# Designing a minibinder against an Achromobacter CdiI protein

The target is a CdiI immunity protein domain-containing protein from an unclassified Achromobacter.

Target sequence: MDIDPDSELEQFLGAYFHEDYDLFGDTIEEIALCYKRVTSPDRIKQVCVEMDAFVAKYGAEAEVVFARHWGSFDPKLWGHSVASFFDELKRVLNR

Starting minibinder: MRKLSREELEEATREAFRRMGRLSFLKAMNPRGPEGENQQIIREIREQFEEQGLDFKKFVRQLL

The two are predicted to dock like this:
Amino acid sequence: MDIDPDSELEQFLGAYFHEDYDLFGDTIEEIALCYKRVTSPDRIKQVCVEMDAFVAKYGAEAEVVFARHWGSFDPKLWGHSVASFFDELKRVLNR
Amino acid sequence: MRKLSREELEEATREAFRRMGRLSFLKAMNPRGPEGENQQIIREIREQFEEQGLDFKKFVRQLL
Repeated sequence: MDIDPDSELEQFLGAYFHEDYDLFGDTIEEIALCYKRVTSPDRIKQVCVEMDAFVAKYGAEAEVVFARHWGSFDPKLWGHSVASFFDELKRVLNR
Repeated sequence: MRKLSREELEEATREAFRRMGRLSFLKAMNPRGPEGENQQIIREIREQFEEQGLDFKKFVRQLL
């Protein structure tokens, strides 16, 4: 098991980035803001740390690992790599 | 689960949302997510909404 099921990253991506993402909005920004509005600053800080750790740990394999765990959402369809998707999420979550 | 009326489906959805909490409920909505009791409950409720021509996501949006 590569991803801790209790991690903040799993909680965030699993709840907000799947086939029903349109509950929250039509853009990555709108979706991420729905999470931000109900999430403490400490948990937001933690999820951003976990995104950085994911990219650092998996490097070139990040696309395959992401697809394995959160494959019901595909960043490529939104014009993103996993790294750029996480950069966009962090930008929204930190403003 | 027996066949529920519209009102019973809405109340079951509210109760599931309250009991599971926001994150667990939203994760359980994913049909390709981890199998479990919460996912089964949501799937059954969603199926009955669909059978009756009711919009499950529109109703869930009101809870958010």

All structures and effects on binding described here are computed, with none measured by experiment.

## Variant 1

What do R22F, K27S, M29F and R32H do to binding?

They greatly weaken predicted binding, so the starting design stays. In that design, binder Lys27 forms a salt bridge with target Glu10 and lies against Gln11, Gly14 and Ala15, while binder Arg22 rests on target Val38. Serine is probably too short to do the lysine's job, but the variant has no reliable bound structure to confirm this.

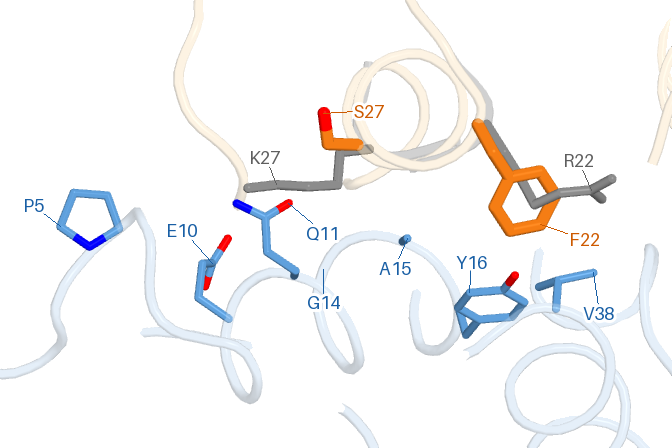
K27S and R22F laid onto the earlier pose near target Glu10 and Val38, with old side chains gray, new ones orange and target residues blue. Throughout, dashed lines are the polar contacts of just the one model drawn; the text counts only contacts that most of the models share.

## Variant 2

How is binding affected by R22E, K27Q, K57E and R61Q?

Very negatively, by prediction, and no dependable pose emerges. Binder Lys57 normally pairs with target Asp20 and Asp22, and binder Arg61 hydrogen-bonds to the backbone of target Asp22 and Leu23. The replacements remove four positive charges and add two negative ones, which probably suits this acidic surface poorly.

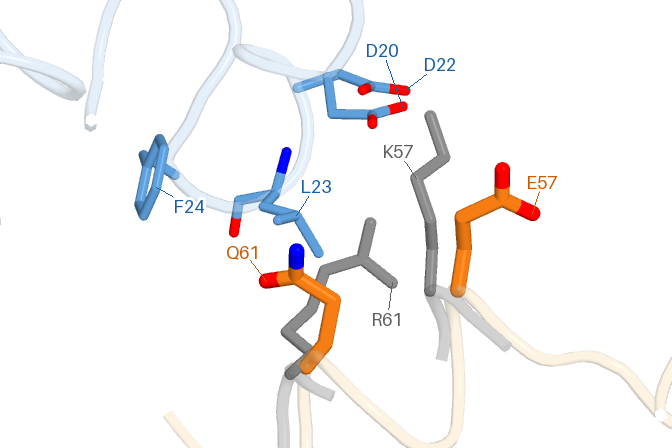
K57E and R61Q laid onto the earlier pose, with target Asp20, Asp22 and Leu23.

## Variant 3

Do L23Q, K27Y, N30Y and R61W make this a better binder?

No, it is predicted to be a far worse one. In the starting design, binder Leu23 sits against target Tyr16, and binder Asn30 touches target His18 and hydrogen-bonds to Ser72. Three bulky aromatics may fit badly where polar side chains made specific bonds, though the new contacts cannot be established.

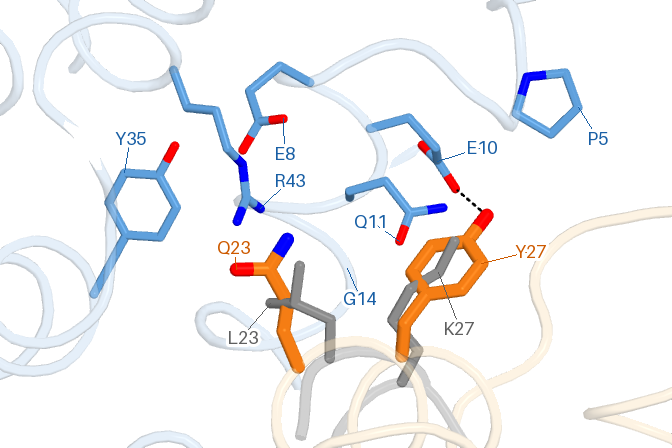
K27Y and L23Q, with target Glu10, Gln11 and Arg43.

## Variant 4

What do L23W, L26N, R46S and K57Y do to binding?

They sharply weaken computed binding and leave the binder's placement uncertain. Binder Leu26 ordinarily nestles among target Ala15, Tyr16 and Phe24, a hydrophobic patch unlikely to welcome asparagine. Binder Arg46 and Lys57 both form salt bridges with target Asp20, which neither serine nor tyrosine can reproduce.

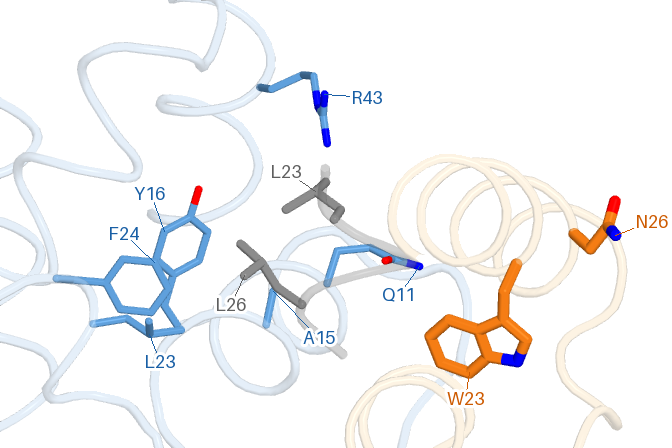
L26N and L23W laid onto the earlier pose, with target Ala15, Tyr16 and Phe24.

## Variant 5

How is binding affected by L23I, L26W, R32K and K57W?

Predicted binding suffers badly, with no trustworthy model of the complex. L23I and R32K are conservative, so suspicion falls on the tryptophans. One may overfill the space that binder Leu26 occupies, and the other gives up the charge that attracts target Asp20 and Asp22.

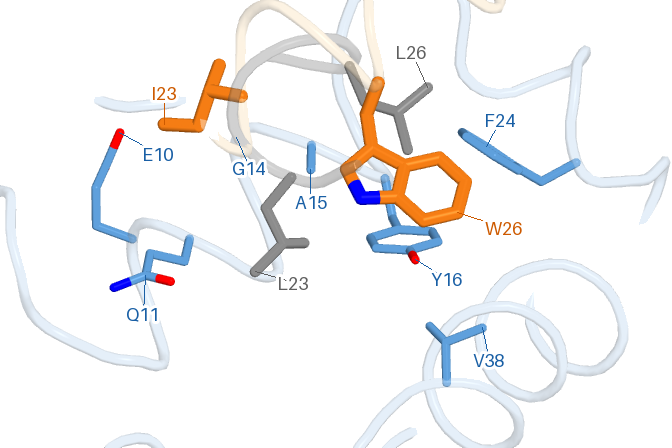
L26W and L23I, with target Ala15, Tyr16 and Phe24.

## Variant 6

Do R22K, L26M, P31K and R32L make this a better binder?

No, the prediction is for a much worse one. Binder Pro31 and Arg32 only graze target Glu19 beforehand, while R22K preserves charge and L26M preserves hydrophobic character. Exact shape may matter against target Val38 or Phe24, but without a credible new pose the contacts do not explain so large a loss.

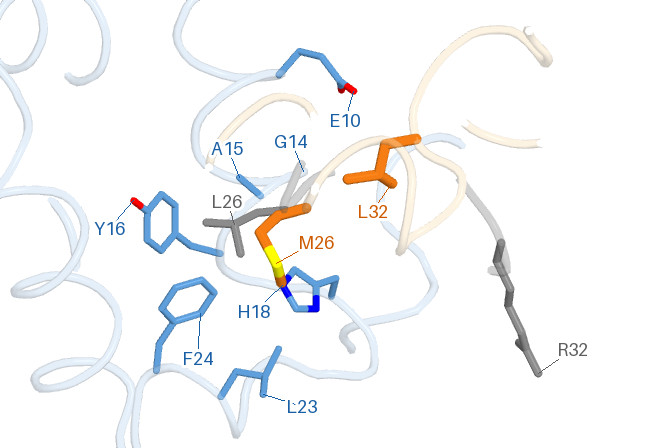
L26M and R32L, with target Ala15, Tyr16, His18 and Phe24.

## Variant 7

What do R22F, L26V, P31M and R46G do to binding?

They are expected to weaken it greatly, and no clear binding arrangement is found. Valine is shorter than leucine and may fall short of the target's hydrophobic patch. Glycine at binder position 46 cannot pair with target Asp20 and could also loosen the binder's third helix.

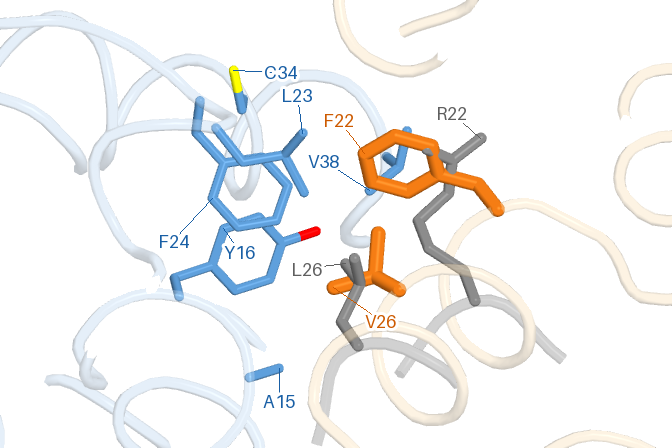
L26V and R22F, with target Tyr16, Phe24 and Val38.

## Variant 8

How is binding affected by L23E, L26Y, K57M and R61F?

Very negatively in the computation, so the starting design remains the best design so far. Tyrosine may be too large for the site of binder Leu26, and the binder's fourth helix loses two positive side chains that engage target Asp20 and Asp22. The pose is unresolved, and no single replacement can be blamed.

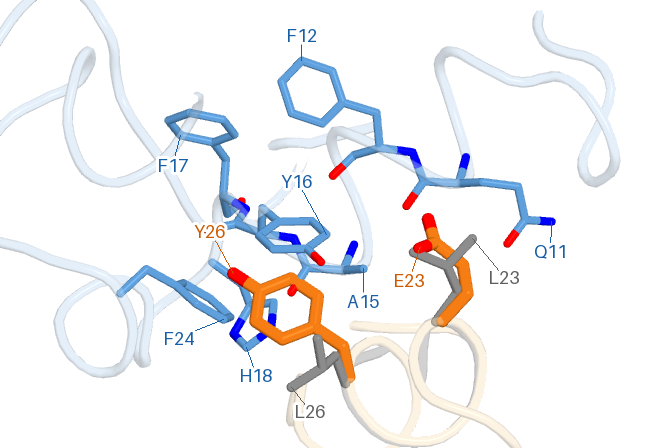
L26Y and L23E laid onto the earlier pose, with target Gln11, Ala15, Tyr16 and Phe24.

## Variant 9

Do M29L, P31R and R32N make this a better binder?

Yes, by prediction they do, and all three carry forward. Where binder Pro31 only brushed target Glu19, Arg31 forms salt bridges with Glu19 and Asp20. Binder Asn32 settles against target Ser72, and binder Asn30 trades its hydrogen bond to Ser72 for one to the backbone of target Gly14.

There are costs: binder Leu29 scarcely reaches target Asp20 and Leu23, on which methionine rested, and binder Arg61 loses its bond to the backbone of target Leu23. The loop's new contacts plausibly outweigh these losses, though no replacement is tested alone.

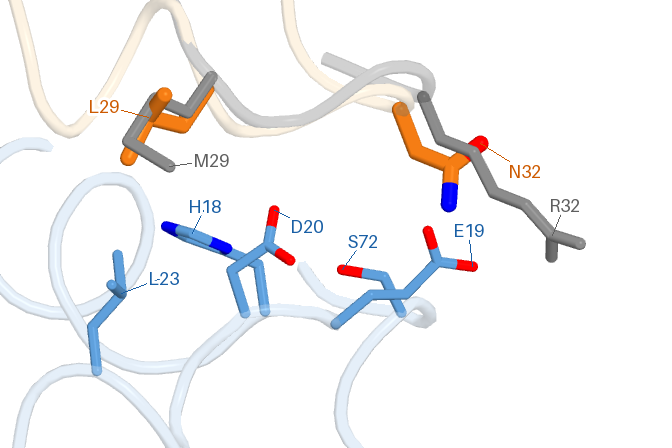
M29L and R32N, with target His18, Glu19, Asp20 and Ser72.

## Variant 10

What do L23E, K27M, Q39K and F59I do to binding?

They strengthen predicted binding, and this becomes the best design so far. Binder Leu23, by now only skimming the target, gives way to a glutamate that pairs with target Arg43. Binder Met27 loses the lysine's salt bridge to target Glu10 but still lies against Gln11 and Gly14. Binder positions 39 and 59 make no lasting target contact before or after.

The new charge pair is a likely contributor. L23E also appears in variant 8, whose other replacements may have masked any benefit.

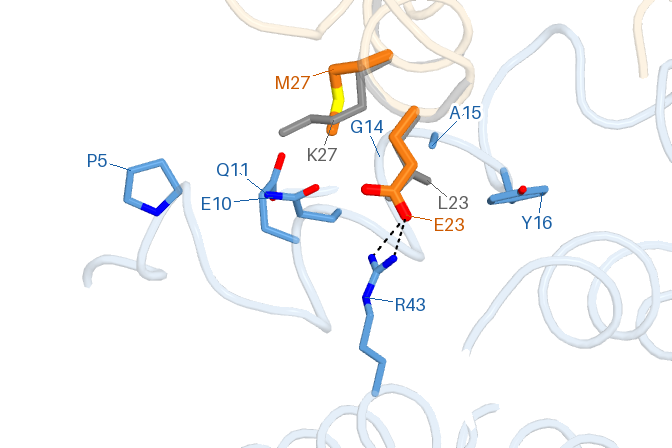
K27M and L23E, with target Glu10, Gln11, Gly14 and Arg43.

## Variant 11

How is binding affected by L26W, L29Y, R31K and R61L?

Modelled binding falls steeply, and the variant, which cannot be placed reliably, is dropped. Tryptophan again may crowd the patch around target Tyr16 and Phe24. Leucine also cannot supply the salt bridge and backbone hydrogen bond that binder Arg61 now makes with target Asp22.

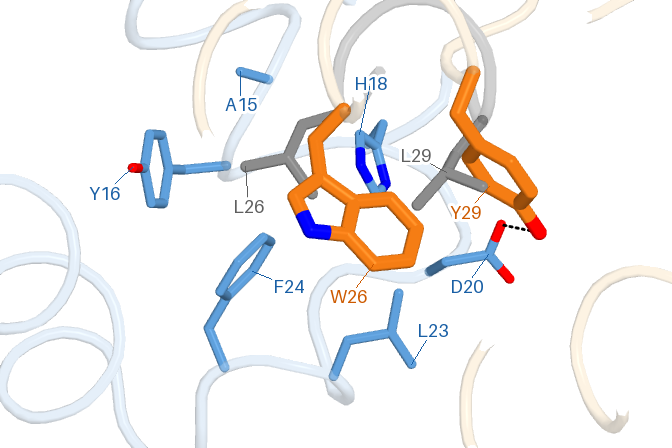
L26W and L29Y, with target Tyr16, His18, Asp20 and Phe24.

## Variant 12

Do E23Y, N32Y and R61A make this a better binder?

No, it is computed to be far worse, despite new contacts. Binder Tyr32 lies along target residues Arg68 to Ser72 and hydrogen-bonds to the backbone of Ala67 and Arg68, whereas asparagine hardly touched that region. However, binder Tyr23 exchanges the salt bridge to target Arg43 for contact with Gln11 and Ala15, and binder Ala61 loses both bonds to target Asp22. The added surface apparently cannot repay the lost charge pairs.

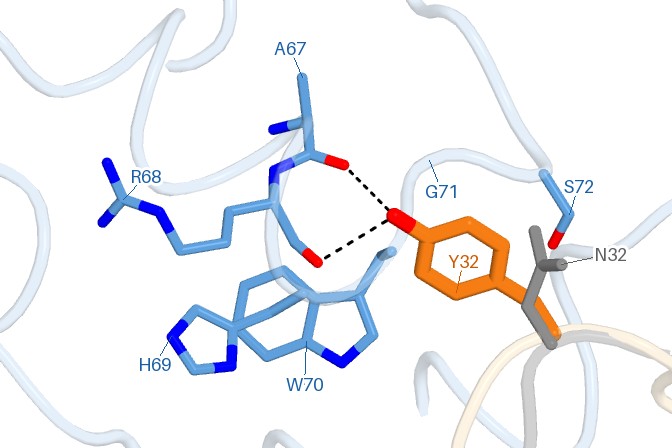
N32Y, with target residues Ala67 through Ser72.

## Variant 13

What do S5N, G36S, Q40R and Q62S do to binding?

They strengthen it in the prediction, and all four join the best design so far. None of these binder positions touches the target consistently, before or after. Binder Met27 gains contact with target Ala15, so a subtle change in fold or seating is possible, but the contacts offer no clear explanation.

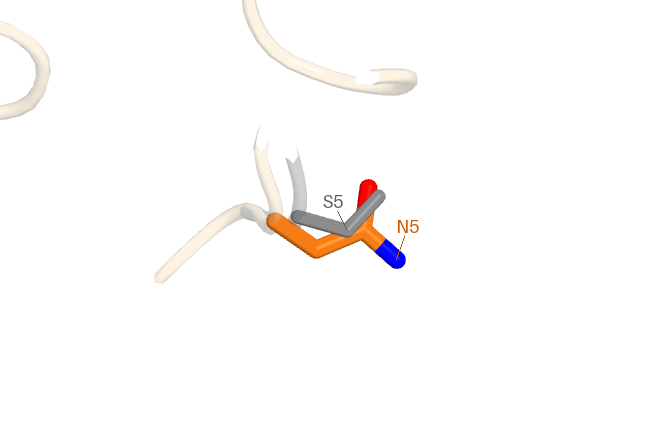
S5N, with no target residue near enough to be drawn.

## Variant 14

How is binding affected by E23A, L26R, M27I and R31K?

The predicted effect is strongly negative, with no convincing pose. Alanine removes binder Glu23's pairing with target Arg43, and L26R brings a charge to the hydrophobic patch. Branched isoleucine may also follow the target helix from Glu10 to Ala15 less well than flexible methionine does.

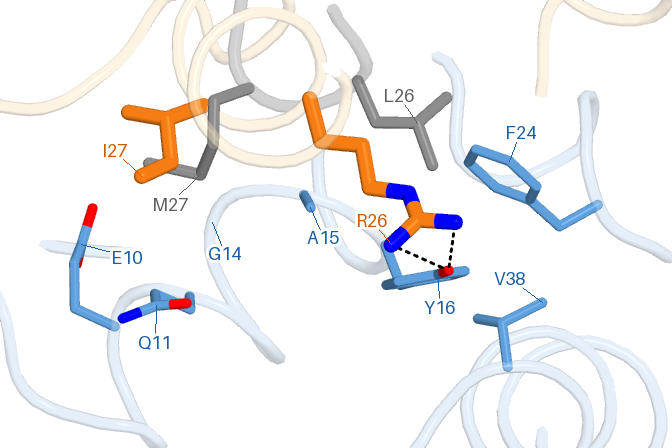
L26R and M27I, with target Gln11, Ala15, Tyr16 and Phe24.

## Variant 15

Do E23L, N32R, R40Q and I45L make this a better binder?

No, a far worse one is predicted, and its bound position is unclear. In the best design so far, binder Asn32 only brushes target Ser72, and binder Arg40 and Ile45 have no persistent target contact. Losing binder Glu23's salt bridge is therefore the most visible suspect. Three replacements restore starting residues, which may work less well in their changed surroundings.

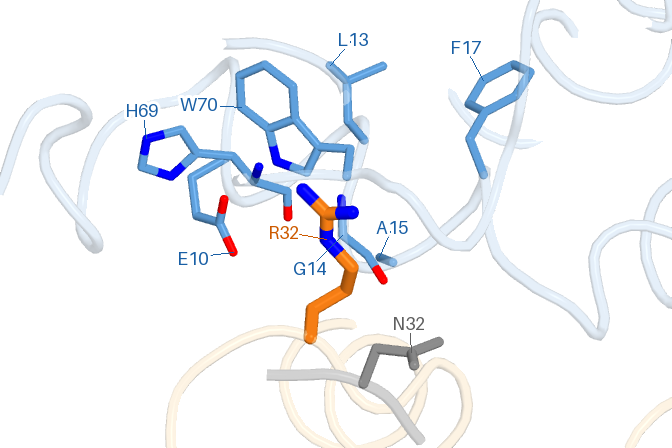
N32R laid onto the earlier pose, with target Gly14, Phe17, His69 and Trp70.

## Variant 16

What do E23Q, K57W and R61E do to binding?

They severely weaken expected binding, and the complex cannot be modelled with confidence. All three original binder residues form salt bridges: Glu23 with target Arg43, Lys57 with target Asp20 and Asp22, and Arg61 with target Asp22. Two become neutral and the third reverses charge, probably turning attraction into repulsion.

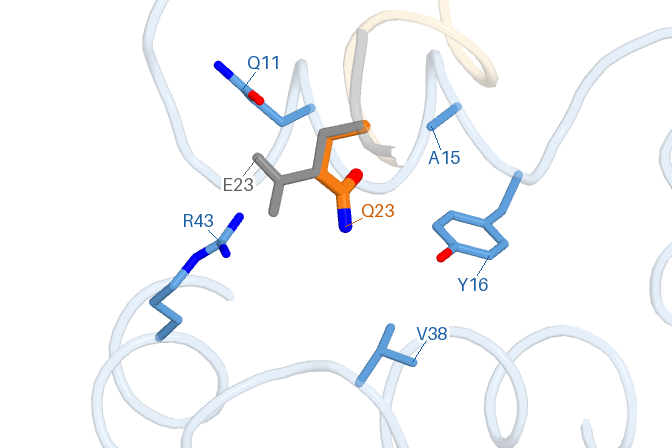
E23Q laid onto the earlier pose, with target Tyr16 and Arg43.

## Variant 17

How is binding affected by E23Q, M27G, N30D and R31E?

Very negatively, according to the prediction, which yields no settled pose. Binder Asn30 and Arg31 sit by target His18 and Glu19, so making both acidic probably repels that negatively charged loop. Glycine also removes binder Met27's side-chain contacts, and glutamine lacks the charge to pair with target Arg43.

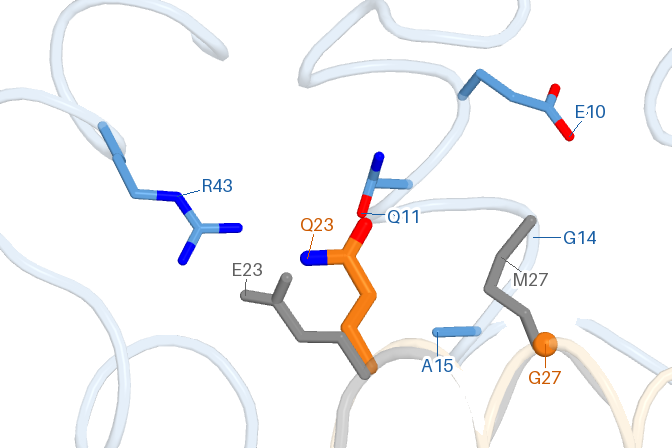
E23Q and M27G laid onto the earlier pose, with target Glu10, Gln11 and Arg43.

## The final design

Variant 13 is the overall best, with a confidently modelled interface and far better predicted binding than the start. It combines the replacements of variants 9, 10 and 13.

Final sequence: MRKLNREELEEATREAFRRMGRESFLMALNRNGPESENKRIIREIREQFEEQGLDFKKIVRSLL

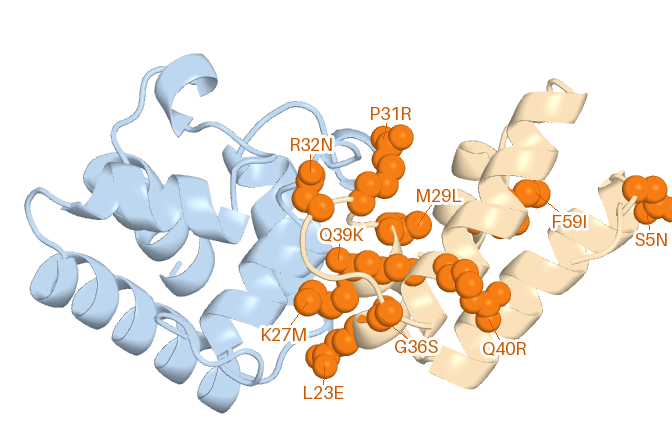
The final complex, with the target pale blue, the binder pale orange and side chains that differ from the start as orange spheres.

## What this target wants from a binder

The predictions favor positive side chains around the target's acidic stretch: binder Arg31 at target Glu19, Arg46 and Lys57 at target Asp20, and Lys57 and Arg61 at target Asp22. At binder position 23 they favor the opposite charge, a glutamate facing target Arg43.

They also favor moderately sized hydrophobic residues, with binder Leu26 on target Ala15, Tyr16 and Phe24, and binder Met27 along the target helix from Glu10 to Ala15. Binder Val60 and Leu64, never varied, cover target Leu23 and Phe24. Binder Arg22 rests on target Val38, and the small, polar binder Asn30 bonds to the backbone of target Gly14.

The predictions disfavor replacing binder Leu26, neutralizing or reversing the charges that face the acidic stretch, and trading salt bridges for aromatic bulk. Every variant changes several residues at once, so each of these preferences is an inference from combinations.